Minibinder edits against a Geofilum sensor of an ECF-type sigma factor

The target was the sensor of an ECF-type sigma factor from Geofilum, possibly just one domain of it.

Target sequence: MNRFITILLLSVLTQLMIAQDDRSKHDKIEQLKAQKVAFLTEKIGLSSADAQIFWPVYNQYAEKKDSLGEARWRERNQLKEDFDQLSAVEKEKSIDKQIQLKWEEEKMEYDYHKKFKKILSIDQVIKLYDAEHEFKMRLIRQIREIKAEHSGDKGHNRTS

Starting binder sequence: MRFRLSRSERRKMLDENVEIIERFANGDEDDDDEDEEERVAESLDDYSFLEVLVAVAEALARR

Folding the sequences together gives this model.
């Protein structure tokens, strides 16, 4: 049972690259999202019933986090792009907004932490946060593995 | 509540994050690996992170 989740997570990026799959980027992203769901479900120890309650809440959290992150990026990019054209008042307003968006993200994180505690035991909440970190770290490290596999003999026309 | 970047803004954001991950993938220093991995993992949103990873992985596999 756990072997299937481990094999699937460790191989997803590699299999997409090795197979030279013609799937759209959207489909590959959806596969990775499914891998995240499976990885977190296993690491938290979610029953099927608990997963049905948890995942709608987690997905709301993830969407809000992404939206706030994009708003912060836009504000930061606009200040950078327009720096020489902005007045001191406009620069102040921009940096004030960037700090407020950062605060809003942390407040949202805390609000959802309270919601997760209503659904999960405290042990499961800790495992959720550890698993989120581990999932991202494993994918980042896998980029180095893909690079090593494809930069070795890729410049040669020989496949032996 | 559903703020979203324009298509061009999102492309620019993704290109910046791809550059970050590519620098990480090219680094060989052990001291940098631990701190840089954590900074990359913390700096990217869930959707942007996966999109960036797919873009980097496709670029590496082709060349």
């Amino acid at each position: 049972m756990n072997r299937f989740i481990t094999i699937l997570l460790l191989s997803v990026l590699t299999q997409l690259m090795i197979a030279q799959d013609d799937r759209s980027k959207h489909d590959k992203i959806e596969q990775l999202k499914a891998q995240k769901v499976a990885f977190l479900t296993e690491k938290i120890g979610l029953s099927s019933a608990d997963a049905q309650i948890f995942w709608p809440v987690y997905n709301q959290y993830a969407e809000k986090k992404d939206s706030l992150g994009e708003a912060r990026w836009r504000e930061r990019n606009q200040l950078k792009e327009d720096f020489d054209q902005l007045s001191a008042v406009e620069k102040e307003k921009s940096i004030d907004k960037q700090i407020q968006l950062k605060w809003e993200e942390e407040k949202m994180e805390y609000d959802y932490h309270k919601k997760f505690k209503k659904i999960l035991s405290i042990d499961q909440v800790i495992k959720l946060y550890d698993a989120e970190h581990e999932f991202k770290m494993r994918l980042i490290r896998q980029i180095r593995e893909i690079k090593a596999e494809h930069s070795g003999d890729k410049g040669h026309n020989r496949t032996s | 509540m559903r703020f979203r970047l324009s298509r061009s803004e999102r492309r620019k954001m993704l290109d910046e994050n791809v550059e970050i991950i590519e620098r990480f993938a090219n680094g060989d220093e052990d001291d940098d690996d631990e701190d840089e991995e954590e900074r990359v993992a913390e700096s990217l949103d869930d959707y942007s992170f996966l999109e960036v990873l797919v873009a980097v992985a496709e670029a590496l596999a082709r060349r």

All structures and outcomes described here were predicted by a model, and none came from an experiment.

Changing the binder's leucine 5 to asparagine, aspartate 33 to tyrosine and leucine 50 to methionine was predicted to impair binding relative to the starting design, the initial baseline. Leu5, in the N-terminal loop, had rested on target Glu70, Trp73 and Arg74. Asp33 in helix 2 had formed a salt bridge with target Arg144, and Leu50 in helix 3 had lain against target Leu32 and Lys33. The mutant could not be placed reliably, so lost hydrophobic packing and a lost charge pair were only possible causes.

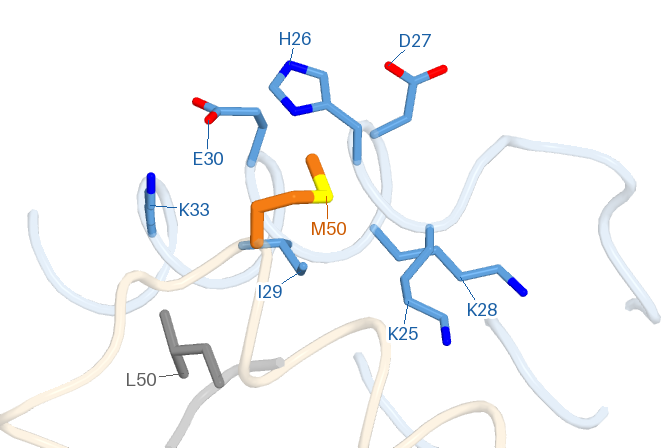
Leucine 50 to methionine, overlaid on the earlier pose near target Lys28, Ile29 and Lys33, with the old side chain gray, the new one orange and target residues blue. In every panel, a dashed line is a polar contact in that particular model; the text follows the consensus of the predictions, so the two can differ.

For the mutant with leucine 5 to lysine and glutamate 9 to lysine, the predicted verdict was a weaker binder. Glu9 in helix 1 had touched target Trp73 and paired with Arg74. Both edits put positive charge where the old side chains had met that arginine, which may have caused repulsion, although the model gave no dependable pose to confirm it.

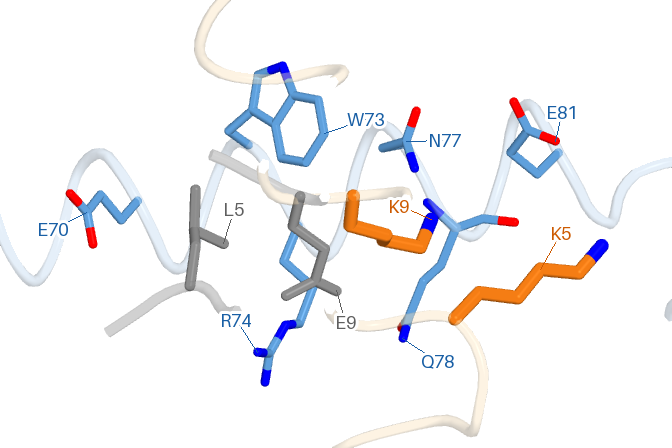
Leucine 5 to lysine and glutamate 9 to lysine, overlaid on the earlier pose beside target Glu70, Trp73 and Arg74.

Per the model, alanine 25 to leucine with glutamate 51 to aspartate moved binding neither up nor down. In helix 1, Leu25 packed against target Ile143, Arg144 and Lys147, which alanine had only grazed, and made a backbone hydrogen bond to Lys147. In helix 3, the shorter Asp51 nearly lost touch with target Ile29, while the binder's Phe24 lost its backbone bond to Arg144. Gains and losses may have cancelled, and the edits were not kept.

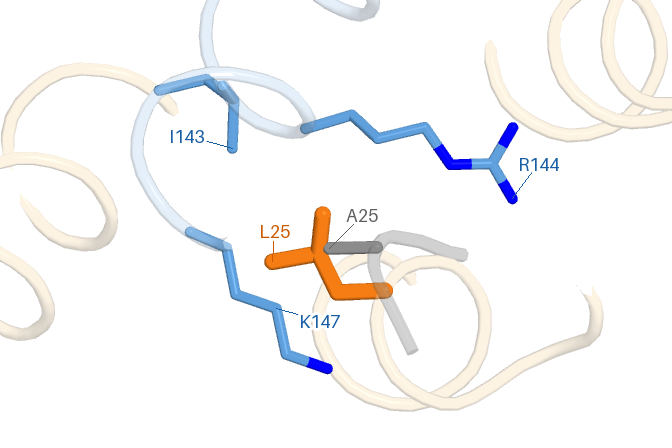
Alanine 25 to leucine, with target Ile143, Arg144 and Lys147.

With methionine 13 to asparagine, aspartate 46 to serine and leucine 50 to alanine, the binder was expected to bind less tightly. Met13 in helix 1 had lain on target Trp73, and Asp46, in the loop before helix 3, had paired with target Lys36 and Lys136. The edits removed that charge and cut back hydrophobic surface at positions 13 and 50. Any of these could have mattered, and the mutant's placement was too uncertain to say which.

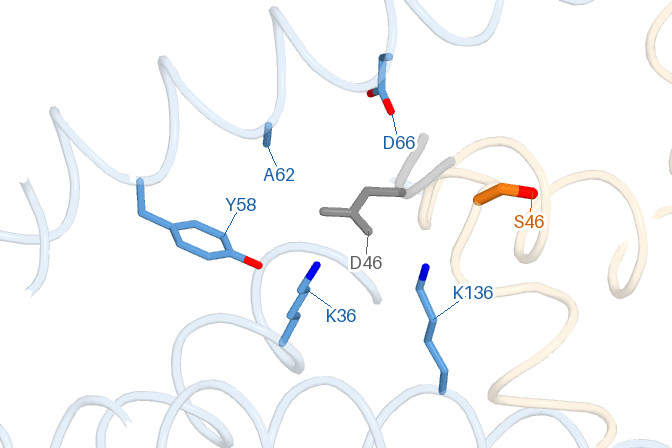
Aspartate 46 to serine, overlaid on the earlier pose near target Lys36, Asp66 and Lys136.

Leucine 5 to tyrosine and glutamate 51 to serine yielded a looser predicted binder, again without a trustworthy pose. Tyrosine may have fitted poorly where leucine had nestled among target Glu70, Trp73 and Arg74, and serine had less reach toward target Ile29. Asparagine, lysine and tyrosine at position 5 had all accompanied a decline, suggesting a preference for leucine, though none was tested alone.

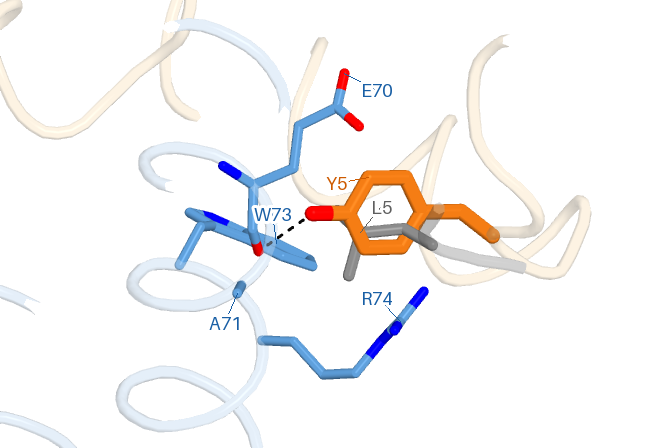
Leucine 5 to tyrosine, with target Glu70, Ala71, Trp73 and Arg74.

When the binder took on arginine 2 to leucine and glutamate 37 to valine, its predicted engagement was enhanced. Leu2 settled against target Glu63 and Ser67, which arginine had hardly reached. In helix 2, Glu37 had contacted target Met137 and paired with Arg141, whereas Val37 lay on Ile140. The binder's Arg4 and Glu38 also picked up packing on target Ser67 and Met137, respectively. Added nonpolar contact apparently outweighed the lost salt bridges, including that of binder Asp33 to target Arg144. This mutant became the baseline.

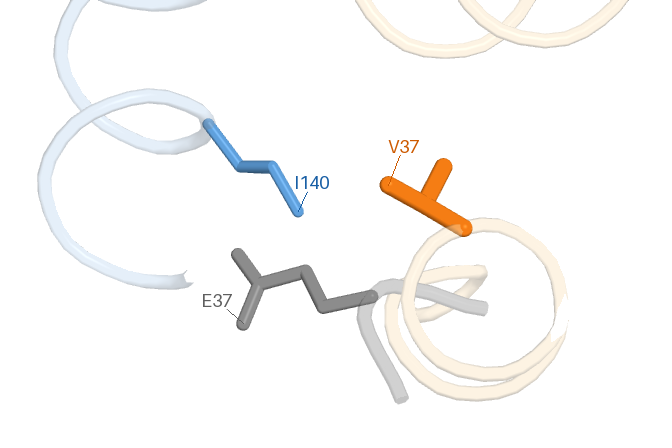
Glutamate 37 to valine beside target Ile140, with the old binder overlaid on the new pose.

The verdict on phenylalanine 24 to tyrosine with leucine 60 to glutamine was an equivalent predicted binder. Tyr24 in helix 1 covered target Ile140 and Arg144 as phenylalanine had, so the shared ring seemed sufficient. Near the end of helix 3, Gln60 stayed against target Lys147 but exchanged Ile146 for Met17. The baseline did not change.

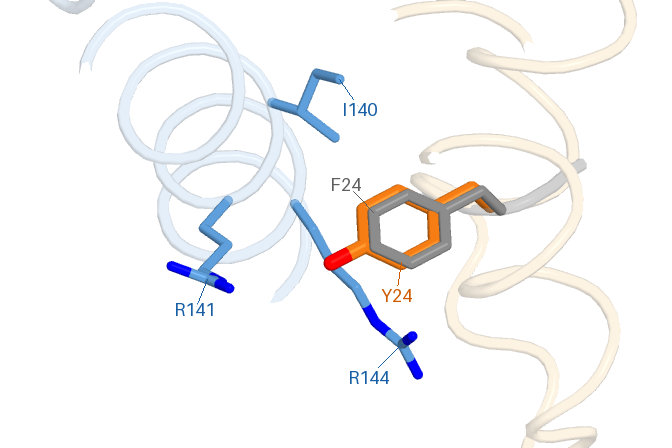
Phenylalanine 24 to tyrosine, with target Ile140, Arg141 and Arg144.

Modelled binding stayed about level after phenylalanine 3 to methionine, glutamate 9 to asparagine and aspartate 31 to glutamine. Phe3 had packed on target Glu70, Ala71 and Arg74, but Met3 found no lasting contact. Asn9 gave up the packing on target Trp73 and the salt bridge to Arg74, and loop position 31 had no stable contact in either form. New contacts elsewhere, such as binder Ala25 on target Arg144, may have compensated, but the tolerance was not clearly explained. The edits were not carried forward.

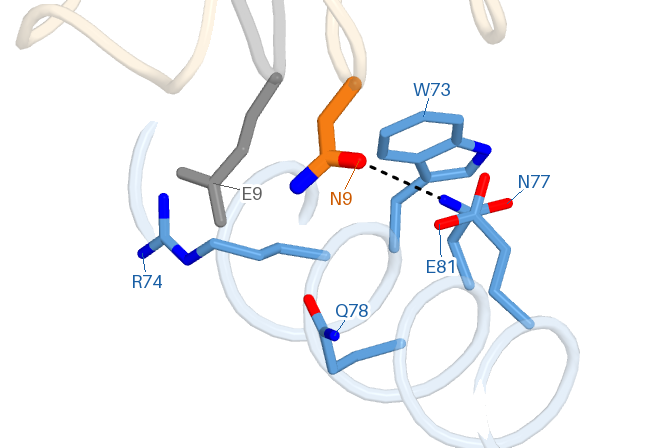
Glutamate 9 to asparagine, with target Trp73, Arg74, Asn77 and Glu81.

With alanine 57 to isoleucine and alanine 61 to asparagine, both in helix 3, the binder was expected to hold less tightly. Ala57 had touched target Leu13 and Met17, while Ile57 reached Leu16, Met17 and Ile143. Asn61 packed on target Met17 and hydrogen-bonded to its backbone, where alanine had made only glancing contact. These added contacts did not explain the decline, although larger side chains may have hindered close seating of the helix.

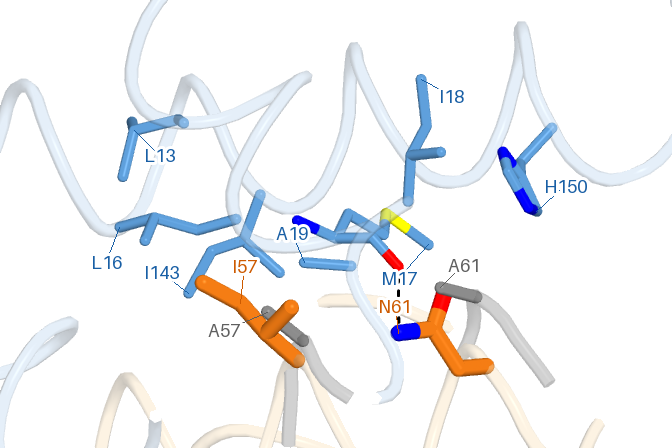
Alanine 57 to isoleucine and alanine 61 to asparagine, with target Leu13, Leu16, Met17 and Ile143.

Leucine 53 to isoleucine, combined with leucine 60 to glutamine, yielded a tighter predicted binder. Ile53 in helix 3 retained target Leu139 and Ile143 and added Leu32, its branched side chain apparently suiting this hydrophobic patch. Gln60 again traded target Ile146 for Met17, and binder Asp46 gained a salt bridge to target Lys65. Since Gln60 had appeared in a neutral mutant, Ile53 was the likelier contributor, though it was not isolated. Both edits entered the baseline.

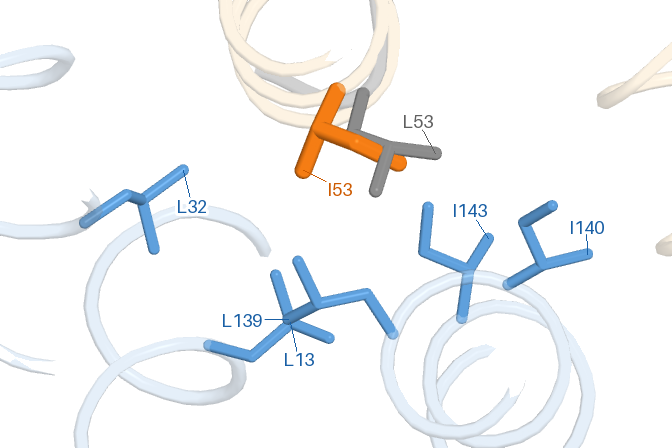
Leucine 53 to isoleucine, with target Leu32, Leu139 and Ile143.

Shortening glutamate 16 to aspartate and glutamate 58 to aspartate impaired predicted engagement. In helix 1, Asp16 no longer made the salt bridge to target Lys80. In helix 3, Asp58 still paired with target Lys28 but lost its packing there and the bridge to Lys25. The charges were unchanged, which suggested that glutamate's extra reach mattered at one or both sites.

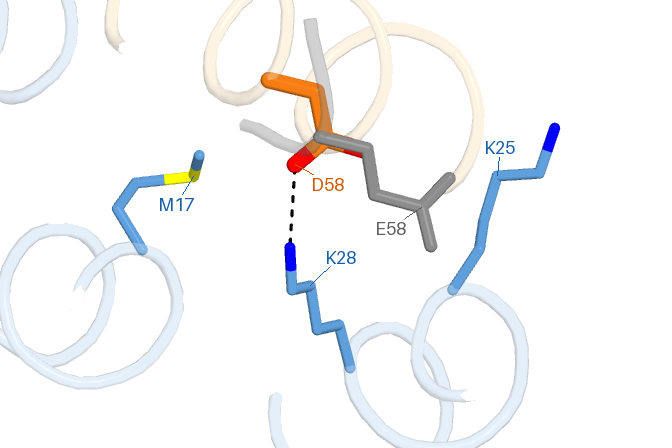
Glutamate 58 to aspartate, with target Met17, Lys25 and Lys28.

For phenylalanine 24 to tyrosine, phenylalanine 49 to methionine and arginine 63 to leucine, the predicted verdict was an improved binder. Tyr24 kept its packing and added a backbone hydrogen bond to target Arg144. Flexible Met49, early in helix 3, stayed on target Lys136 and moved from Ile140 to Phe135. At the C terminus, Leu63 lay on target Ile146 and Lys147, where arginine had made no persistent contact. The pose shifted, and binder Asp45 escaped its closeness to the like-charged target Asp66. Better packing and less repulsion could both have helped, with no single edit clearly responsible. This became the baseline.

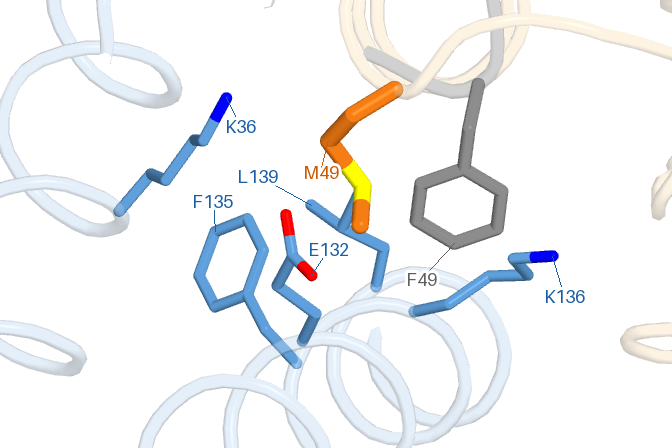
Phenylalanine 49 to methionine near target Phe135, Lys136 and Leu139, with the old binder overlaid on the new pose.

Per the model, binding moved downward after phenylalanine 3 to histidine, glutamate 9 to arginine and glutamate 51 to aspartate. His3 lost the packing on target Glu70, Ala71 and Arg74, and Arg9 could not pair with Arg74. Asp51 remained near the like-charged target Asp66, while binder Leu5 came off target Trp73. Other edits at positions 3 and 9, and Asp51 itself, had been tolerated earlier. That made the new positive charge at position 9 a plausible suspect, consistent with the lysine mutant.

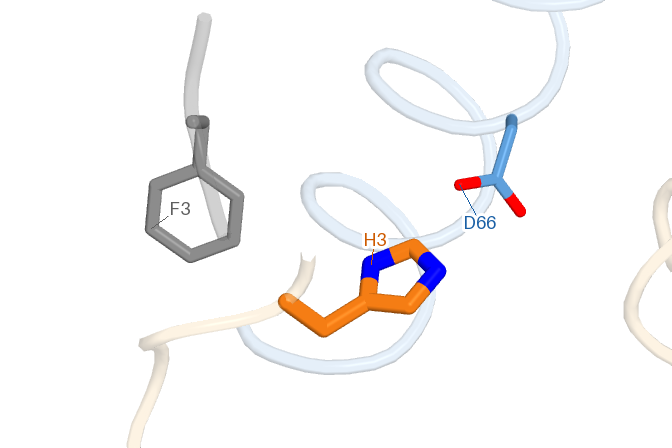
Phenylalanine 3 to histidine, with target Asp66 and the old binder overlaid on the new pose.

With glutamate 16 to glutamine and leucine 63 to phenylalanine, the binder was expected to bind far less tightly. Gln16 kept the hydrogen bond to target Trp73 but lost its packing there and the salt bridge to Lys80. The bulkier Phe63 remained on target Lys147 and left Ile146 for Ile143 and His150. The binder's Leu2 and Phe3 also lost contact with target Ser67. As with Asp16, losing the Lys80 pairing accompanied a decline, though Phe63 may have contributed.

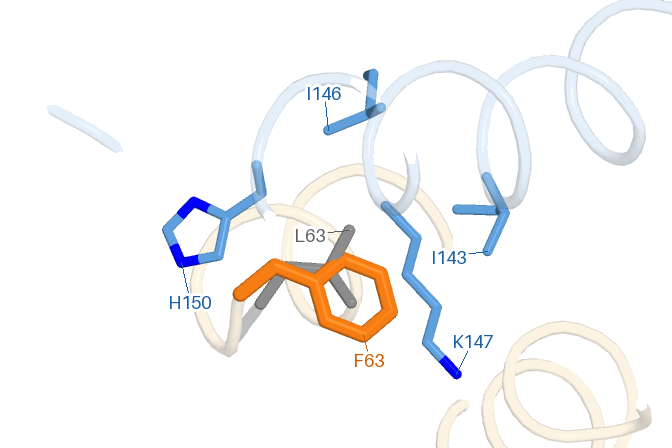
Leucine 63 to phenylalanine, with target Ile143, Ile146, Lys147 and His150.

Arginine 10 to glutamine and aspartate 46 to glutamate yielded a much looser predicted binder. In helix 1, Gln10 reduced a salt bridge with target Glu70 to a neutral hydrogen bond. Asp46 had by then held target Arg72 through a salt bridge and a backbone hydrogen bond, but Glu46 only brushed it. Binder Ile21 and Tyr24 also came off target Ile143 and Ile140, respectively. The loop may have needed aspartate's exact length as well as its charge.

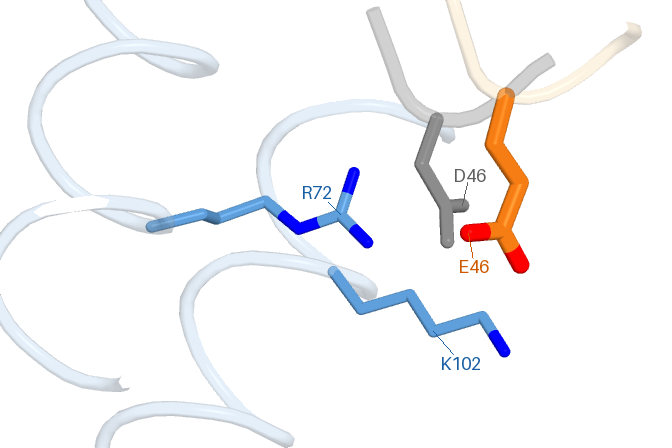
Aspartate 46 to glutamate, with target Arg72 and Lys102.

When the binder took on glutamate 9 to glutamine and methionine 13 to tyrosine, its predicted engagement was greatly impaired. Gln9 stayed on target Trp73 without the bridge to Arg74, and Tyr13 added target Glu70 to the Trp73 contact methionine had made. Binder Glu16 lost its pairing with target Lys80, and binder Asp46 its backbone bond to target Arg72. Because uncharged Asn9 had been tolerated, albeit in an earlier baseline, disruption by the larger ring at position 13 seemed the likelier cause.

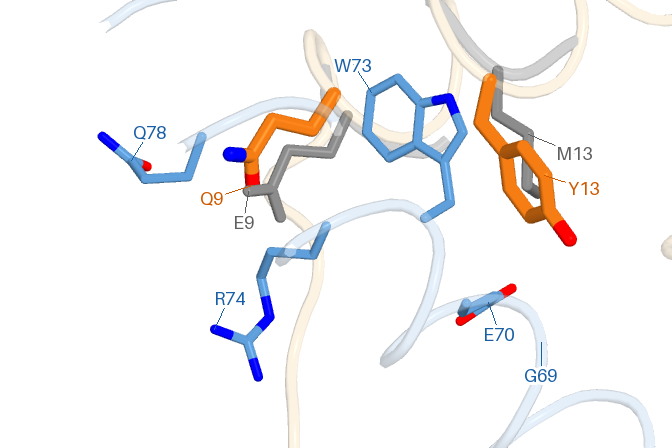
Glutamate 9 to glutamine and methionine 13 to tyrosine, with target Glu70, Trp73 and Arg74.

The predicted verdict on glutamate 51 to lysine with isoleucine 53 to tyrosine was a far weaker binder. Lys51 removed the like-charge approach to target Asp66 and Glu70 but only skimmed Ile29. Ile53 had sat among target Ile29, Leu32, Lys33 and Phe135. Tyr53 kept Leu32, turned toward Leu139, Ile143 and Ile146, and hydrogen-bonded to Gln142. The pose shifted, costing binder Ala25 and Asn26 their bonds to target Lys147 and binder Asp45 its bridge to target Lys136. The ring may have been too large for the original seating.

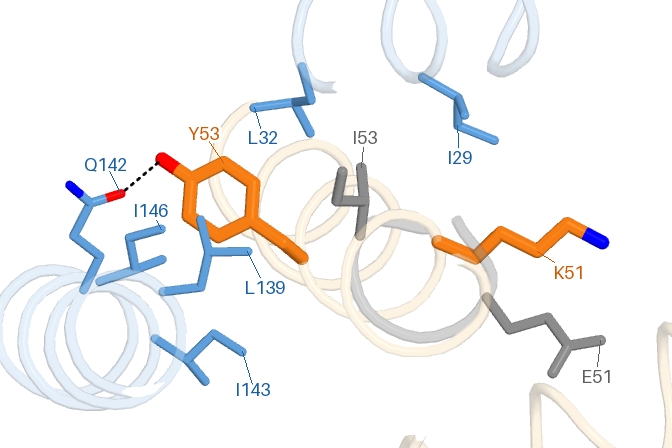
Glutamate 51 to lysine and isoleucine 53 to tyrosine near target Ile29, Leu32 and Gln142, with the old binder overlaid on the new pose.

The best design was the baseline carrying Leu2, Tyr24, Val37, Met49, Ile53, Gln60 and Leu63. It was predicted to bind far better than the start, with a confidently modelled interface.

Final binder sequence: MLFRLSRSERRKMLDENVEIIERYANGDEDDDDEDEVERVAESLDDYSMLEVIVAVAEAQARL

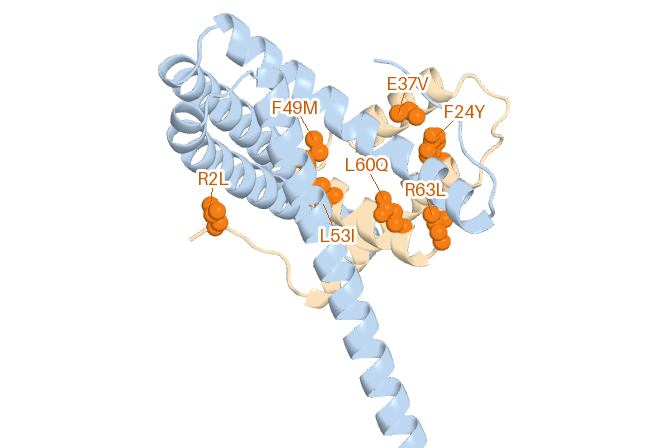
The whole final complex, with the target pale blue, the binder pale orange and side chains that differ from the start as orange spheres.

The predictions favored moderately sized hydrophobic side chains along the target's helices, although edits always came in groups and individual preferences remained inferences. Binder Ile53 and Met49 covered the region around target Leu32 and Phe135, Val37 and an aromatic ring at position 24 covered Ile140, and Leu63 covered Ile146. Toward the other end, binder Leu2 met target Ser67, while Leu5 and Met13 lay on target Trp73.

Around that packing, the predictions favored charges of the right sign and reach: binder Glu16 for target Lys80, Asp46 for Arg72, Arg10 for Glu70 and Glu58 for Lys25. Changes to avoid were positive charge at binder position 9, replacement of Leu5, altered length or charge at positions 16 and 46, and added bulk at positions 13, 53, 57 and 63, even where the larger side chain made new contacts.